Interviewer: One aspartate on a loop of the target meets two arginines of the starting binder, a 63-residue minibinder with two helices. The target is a dinitrogenase iron-molybdenum cofactor biosynthesis domain-containing protein from the TACK group.

Target sequence: MELAGGLDEELERIRERKRREMLQRLKEIGKEIGGGRLSRVVIPISEDRGVDSQLSSHFGRAPFFAVFELSEDGQVLSYRAVPNDSEHFGGVGLPPDRILQLEPDAVITYGMGPRALSRFQNARVAVLRANSSRVRDVLSAYARDELEELTEGCHHARHRP

Starting binder: NELRRHRRRSRRFARQINRVREEALRAGLTRAEMREVMRGVRRARRALQRYIRRFERRIARRQ

How do they fit together?

Designer: Every structure and binding outcome here is computed, not measured. Both binder helices lie against a target helix bearing Met22, Leu26, Ile29 and Ile33. The second also reaches target loops carrying Arg124, Asp145 and that aspartate, Asp105. Each variant is made from the best design so far, the template.

Interviewer: Take Arg50Ile and Arg58Lys, in the second helix. Arg50 grazes target Ser39, Asp105 and Tyr142, and Arg58 sits near target Arg37. Do they cost any binding?

Designer: No, predicted binding improves, and this becomes the template. Ile50 rests on target Asp105, while Lys58 has no lasting contact. Closer packing or reduced charge repulsion could be responsible.

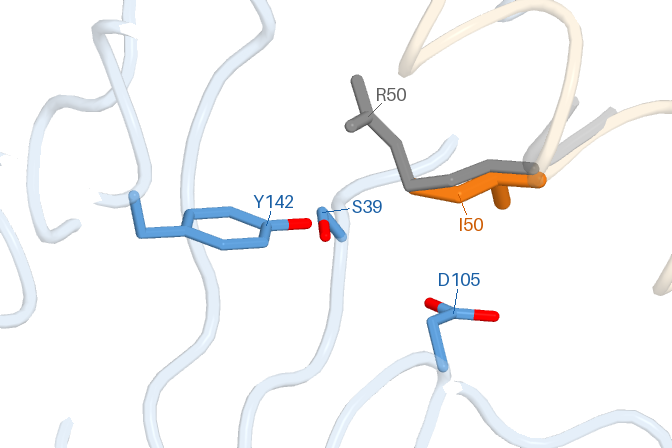
Arg50Ile, with the old side chain gray, the new one orange, and target Ser39, Asp105 and Tyr142 blue. Only one of the repeated predictions is pictured each time, with dashes for its possible hydrogen bonds; only those that persist from model to model count as bonds in the text.

Interviewer: Your verdict on Glu36Met with Ala47Asn? Glu36 forms a salt bridge with target Arg19 and touches Leu23; Ala47 brushes target Ile33.

Designer: Neither help nor hindrance in the prediction, so the template stays. Met36 touches target Arg19 without the bridge, and Asn47 hydrogen-bonds to the backbone of target Glu72. Loss and gain may cancel.

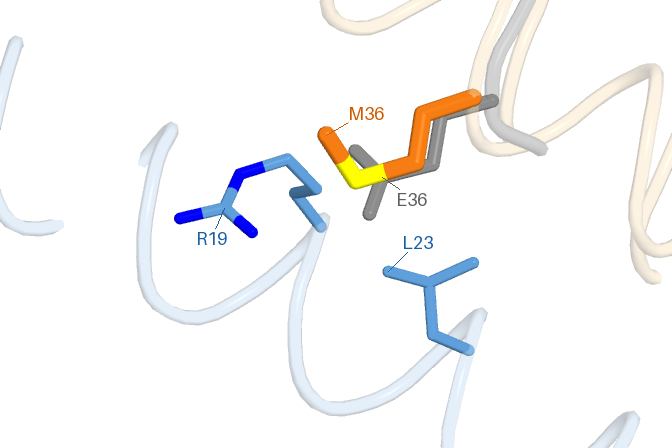
Glu36Met beside target Arg19 and Leu23.

Interviewer: Classify Glu33Gln, Ala47Ile and Arg53Asn together. Glu33 pairs with target Arg15 but lies near Glu16, Ala47 hardly reaches the target, and Arg53 touches target Arg124 and bridges to Glu149.

Designer: Enhancing, as modelled, and all three carry forward. Gln33 hydrogen-bonds to target Glu12 and Glu16, Ile47 packs against target Ile33, and Asn53 still touches target Arg124. Fewer neighboring like charges and more hydrophobic contact plausibly help, though no mutation is isolated.

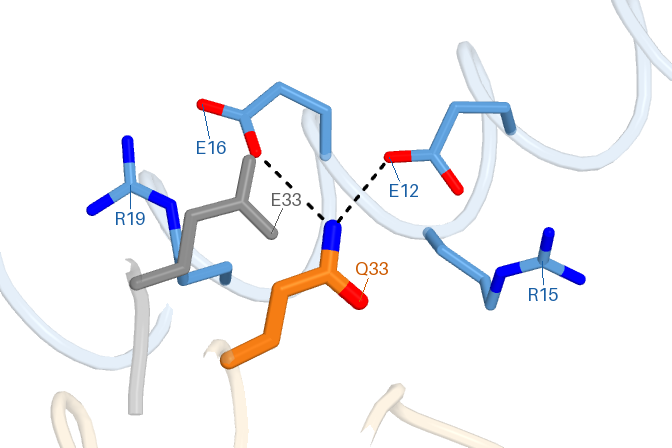
Glu33Gln among target Glu12, Arg15, Glu16 and Arg19.

Interviewer: Do Gln33Arg and Asn53Arg cost anything? They replace that hydrogen-bonding glutamine and the asparagine against target Arg124.

Designer: Yes, predicted binding falls. Arg33 bridges to target Glu16 and Arg53 to target Glu149, but they also lie against target Arg19 and Arg124 respectively, where repulsion may outweigh the gains.

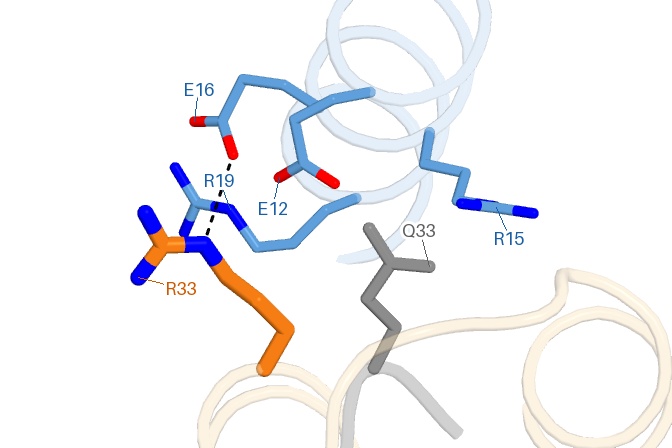
Gln33Arg with target Glu12, Arg15, Glu16 and Arg19.

Interviewer: Are Ala24Ile, Leu48Phe and Arg54Tyr a help or a hindrance? Ala24, in the first helix, touches target Met22, and Leu48 target Ile33. Arg54, near target Arg37, bridges to Asp105 and hydrogen-bonds to the Leu38 backbone.

Designer: A large predicted hindrance. Ile24 and Phe48 keep their partners, while Tyr54 leans on target Arg37 without either polar link. That loss is a likely cause, although the added bulk could contribute.

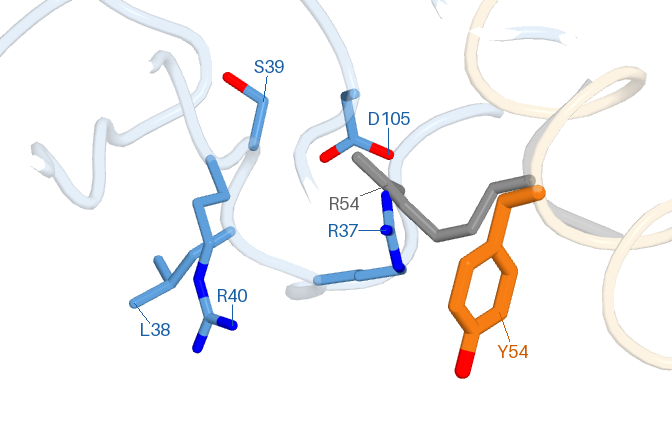
Arg54Tyr near target Arg37, Leu38 and Asp105.

Interviewer: How would you class Phe13Tyr, Gly40Gln and Arg54Ile? Phe13 lies on target Glu32 and Ile33, Gly40 skims target Leu23 and Leu26, and Arg54 holds those two links.

Designer: Strongly detrimental, by prediction. Tyr13 keeps its neighbors and Gln40 reaches both leucines. Ile54 touches target Asp105 but cannot pair with its charge, which again casts suspicion on losing the arginine.

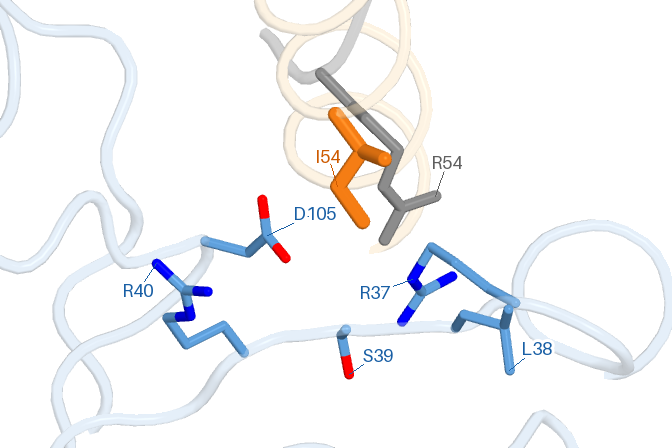
Arg54Ile near target Arg37, Leu38 and Asp105.

Interviewer: Is there a price for Arg43Lys with Arg54Met? Arg43 hydrogen-bonds to the target backbone at Glu72 and Ala143, as Arg54 does at Leu38.

Designer: Yes, a steep one in computed binding. Lys43 moves to target Asp145 and Met54 to target Arg37. Both are long, but they reproduce none of the arginines' bonds, which probably matters more.

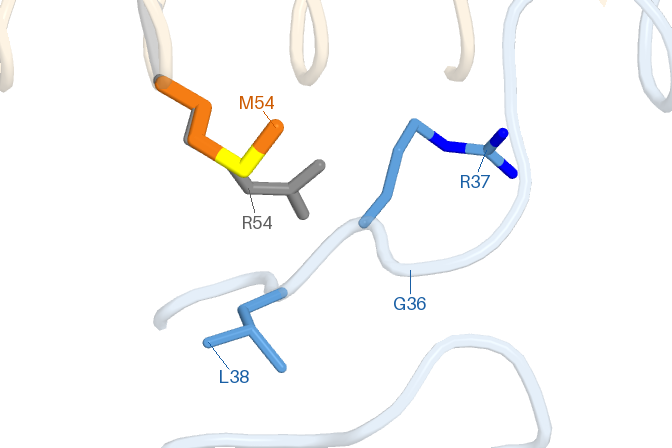
Arg54Met by target Gly36, Arg37 and Leu38, with the old binder laid onto the new pose.

Interviewer: What is your verdict on Arg54Glu with Arg57Ala? Both arginines bridge to target Asp105, and Arg57 also bonds to the target backbone at Pro104 and Arg124.

Designer: A major hindrance, as modelled. Glu54 pairs with target Arg37, and Ala57 holds nothing steadily. The new bridge apparently cannot replace the network around Asp105.

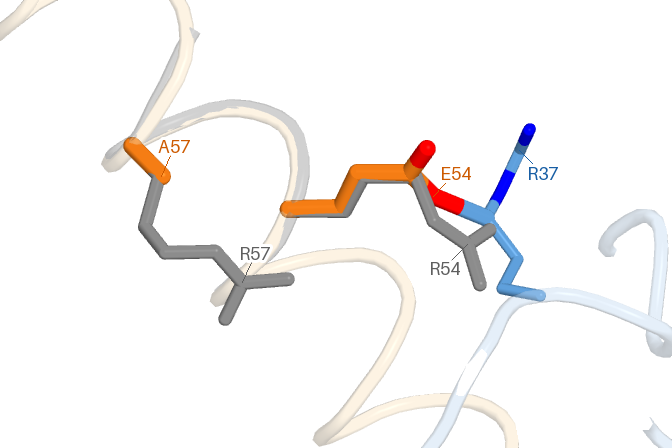
Arg54Glu and Arg57Ala with target Arg37, the old binder overlaid on the new pose.

Interviewer: Classify Gln33Thr, Ile50Ala and Arg57Ile. Gln33 bonds to two target glutamates, Ile50 now sits against target Leu38, Ser39 and Asp105, and Arg57 belongs to that network.

Designer: Highly detrimental to predicted affinity. Thr33 keeps only target Arg19, Ala50 only target Asp105, and Ile57 just grazes target Glu103. All three shed contacts, so the blame may be shared.

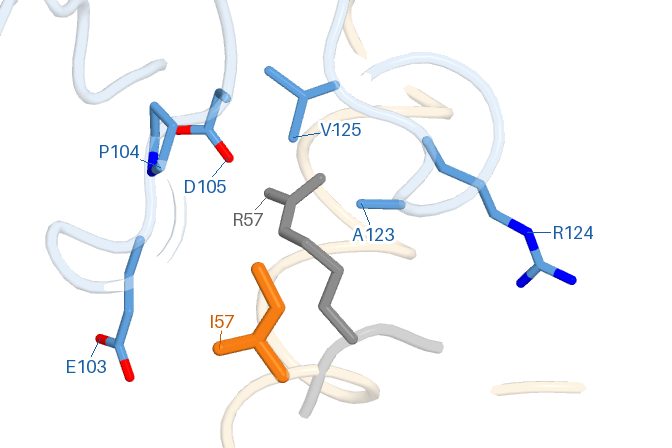
Arg57Ile with target Glu103, Pro104, Asp105 and Arg124.

Interviewer: Do Tyr51Arg and Asn53Arg cost binding? Tyr51 rests on target Ile33, and Asn53 on target Arg124.

Designer: Yes, binding is predicted to weaken. Arg51 keeps target Ile33 and bonds to its backbone, while Arg53 bridges to target Glu149. Both variants restoring Arg53 fare worse, suggesting that positive charge beside target Arg124 is unwelcome.

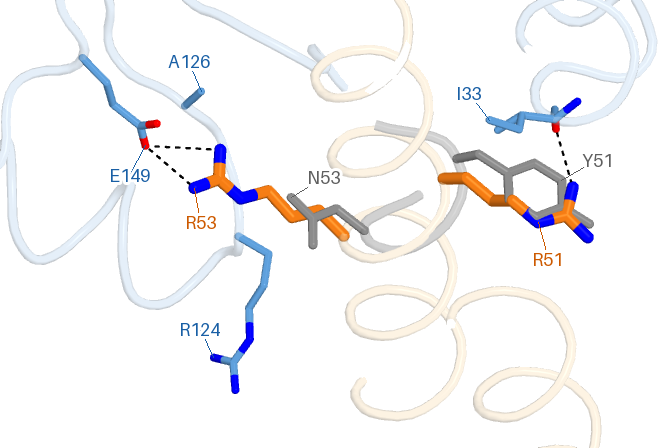
Tyr51Arg and Asn53Arg with target Ile33, Arg124 and Glu149.

Interviewer: Help, hindrance or neither for Glu23Tyr with Leu29Met? Glu23 bridges from the first helix to target Arg25, and Leu29, in the binder's loop, touches target Arg15.

Designer: A severe hindrance in the prediction. Tyr23 and Met29 both settle on target Met22, displacing the contacts of binder Val20 and Val37 there. Either that rearrangement or the lost salt bridge could explain it.

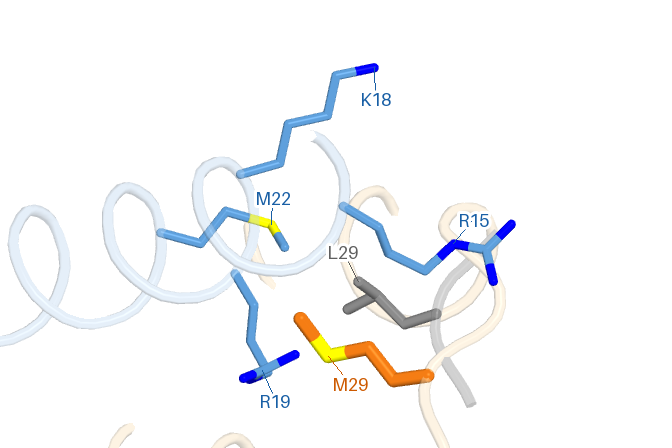
Leu29Met among target Arg15, Lys18, Arg19 and Met22.

Interviewer: Where do you place Asn53Asp with Arg57Lys? Asn53 touches target Arg124, while Arg57 has its bridge and two backbone bonds.

Designer: Strongly detrimental, as computed. Asp53 bridges to target Arg124, but binder Glu56 loses its own bridge there. Lys57 keeps the bond to target Pro104 and loses the other polar links, so positive charge alone seems insufficient.

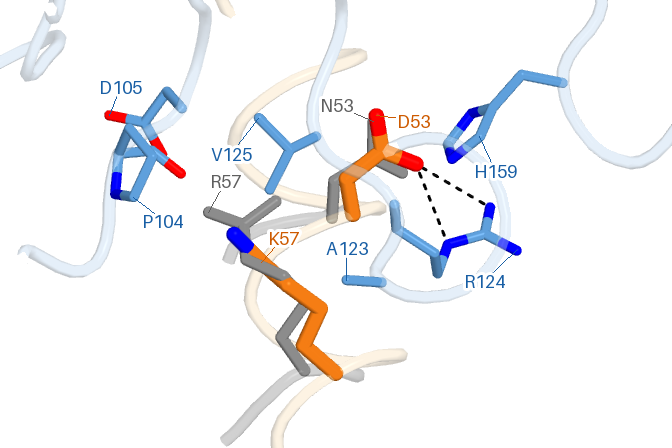
Asn53Asp and Arg57Lys with target Pro104, Asp105 and Arg124.

Interviewer: Do we lose anything with Glu23Ile, Gly40Val and Arg43Asp? Glu23 pairs with target Arg25, Gly40 skims the target leucines, and Arg43 bonds to target backbone.

Designer: Yes, a great deal of predicted binding. Val40 reaches target Leu23 and Leu26, but Ile23 drops the bridge and Asp43 sits close to target Asp145. Lost polar links and new repulsion are plausible causes.

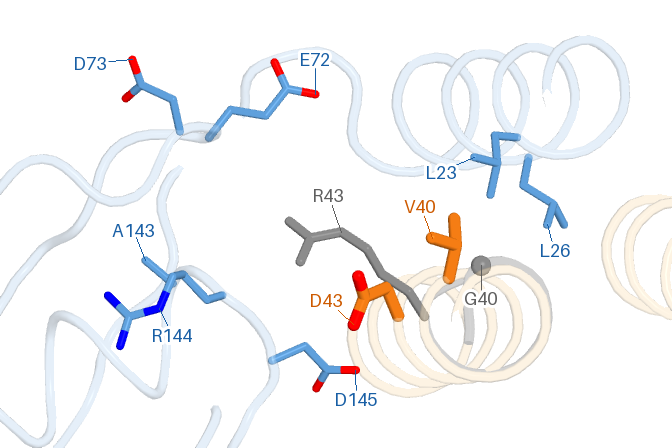
Gly40Val and Arg43Asp with target Leu23, Leu26, Glu72, Ala143 and Asp145.

Interviewer: Your verdict on Arg54Asp and Arg57Gln, replacing both arginines paired with target Asp105?

Designer: A large modelled hindrance. Asp54 turns to target Arg37, and Gln57 scarcely reaches target Glu103. Again, pairing with Arg37 looks a poor trade for the Asp105 bridges.

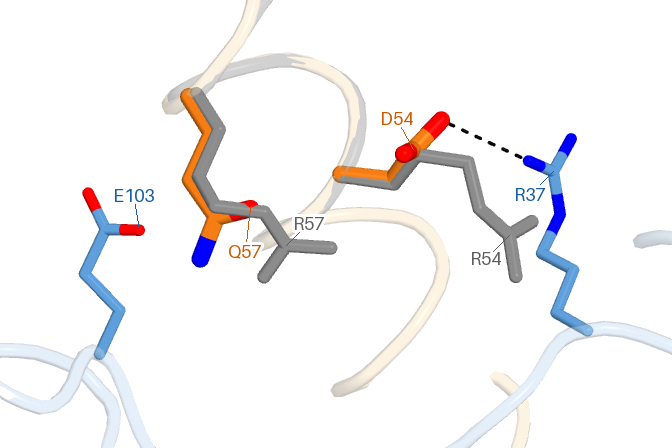
Arg54Asp and Arg57Gln with target Arg37 and Glu103, the old binder overlaid on the new pose.

Interviewer: Classify Glu36Asp with Ile47Lys. Glu36 bridges to target Arg19, and Ile47 lies against target Ile33.

Designer: Very detrimental to expected affinity. Asp36 keeps the bridge, while Lys47 shifts to target Gly30. I suspect the exchange of a hydrophobic contact for a charge, though the shorter acid may contribute.

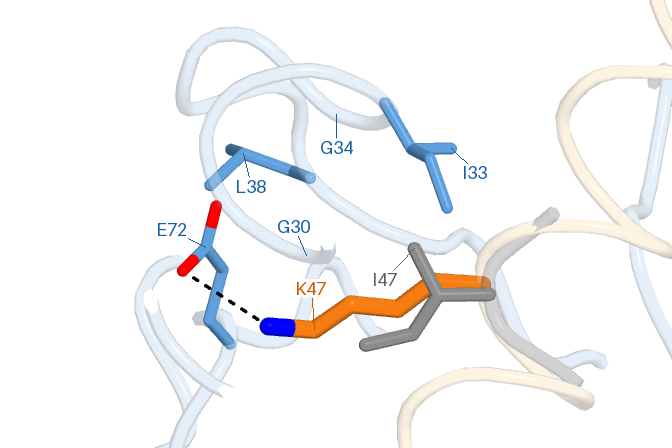
Ile47Lys near target Gly30, Ile33 and Glu72.

Interviewer: Is there a cost to Ala44Ile with Arg61Ala? Ala44 lightly touches target Leu26 and Ile33, and Arg61 pairs with target Glu103.

Designer: Yes, predicted binding drops sharply. Ile44 meets target Leu26, Ile29 and Gly30, while Ala61 has no stable partner. Isoleucine may be too bulky there, or the bridge may matter; the contacts don't settle it.

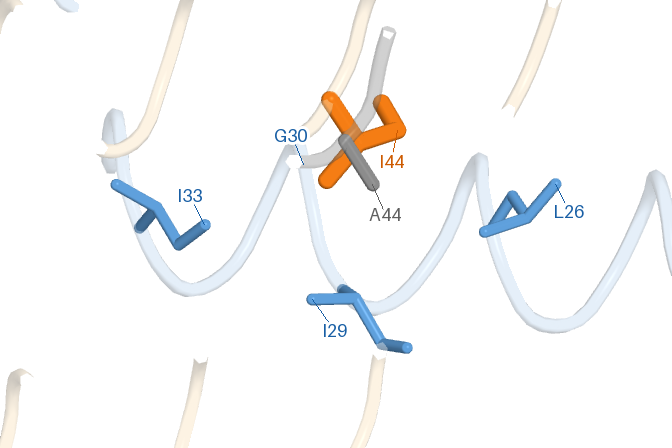
Ala44Ile against target Leu26, Ile29, Gly30 and Ile33.

Interviewer: Help, hindrance or neither for Gly40Ala with Tyr51Arg? Gly40 hardly meets target Leu23 and Leu26, and Tyr51 rests on target Ile33.

Designer: A predicted help, and both enter the template. Ala40 fits against target Leu26, and Arg51 stays on target Ile33. Alanine may fill a small gap and steady the helix. Arg51 also appears in a losing variant, so its own contribution is uncertain.

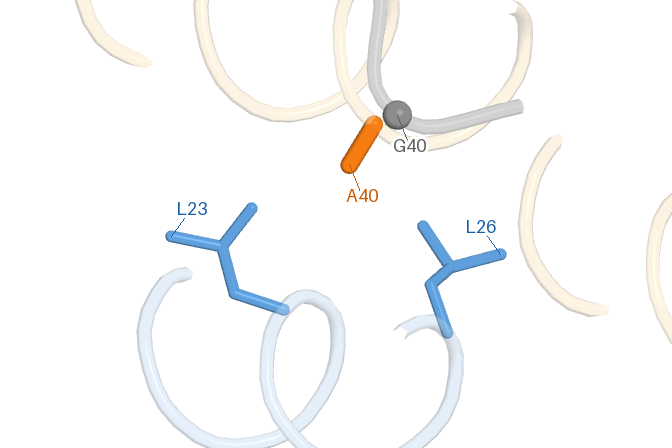
Gly40Ala beside target Leu23 and Leu26.

Interviewer: How do you class Leu48Met with Arg61Gln? Leu48 contacts target Ile33, and in this template Arg61 only brushes target Glu103.

Designer: About neutral, as modelled, so the template stands. Met48 keeps target Ile33, Gln61 has no steady partner, and binder Arg54 loses its backbone bond. A similar hydrophobic residue and the removal of a marginal contact seem tolerable.

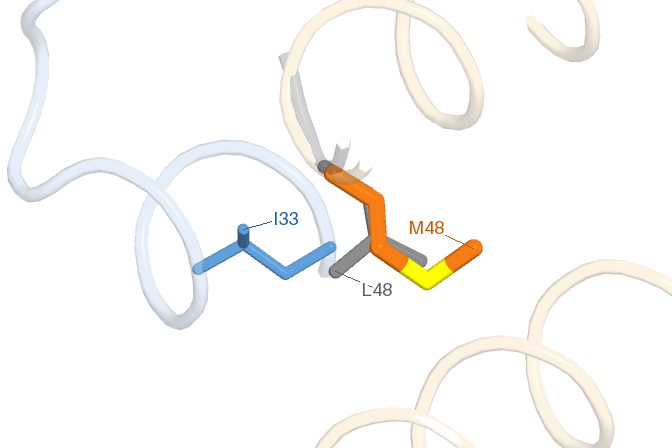
Leu48Met beside target Ile33.

Interviewer: Which design is best overall?

Designer: The one carrying Glu33Gln, Gly40Ala, Ala47Ile, Arg50Ile, Tyr51Arg, Arg53Asn and Arg58Lys. It is predicted to bind far better than the start, with a confidently modelled interface.

Final sequence: NELRRHRRRSRRFARQINRVREEALRAGLTRAQMREVMRAVRRARRILQIRINRFERKIARRQ

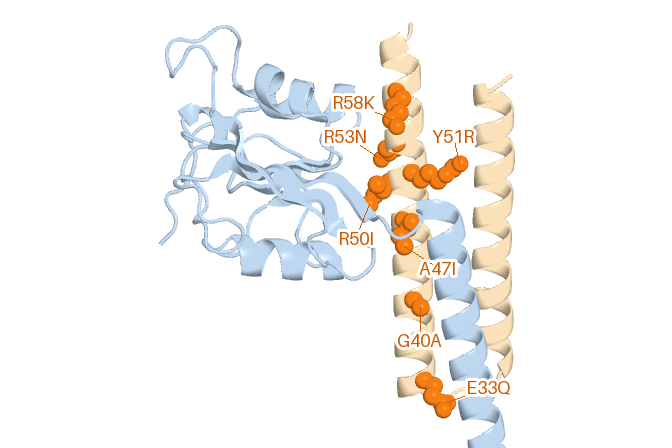
The final complex, with the target pale blue, the binder pale orange and side chains that differ from the start as orange spheres.

Interviewer: So what does this target want from a binder?

Designer: The predictions favor hydrophobic cover along the target helix from Met22 to Ile33, supplied by binder Phe13, Ile17, Val20, Ala24, Val37, Ala40, Val41, Ile47 and Leu48. At the loops, they favor Ile50 against target Leu38, Ser39 and Asp105, plus arginines at binder positions 54 and 57, which pair with Asp105 while bonding to target backbone. Every variant replacing either arginine fares far worse, though always alongside other mutations.

Around these, the favored design pairs binder Glu23, Glu36 and Glu56 with target Arg25, Arg19 and Arg124, sets binder Arg46 against target Asp145, and uses neutral amides at 33 and 53, where the target's charges are mixed. With the same caution about combined mutations, the predictions argue against arginine at binder positions 33 and 53, an acid at 43, lysine at 47, and large side chains at 24, 40 and 44.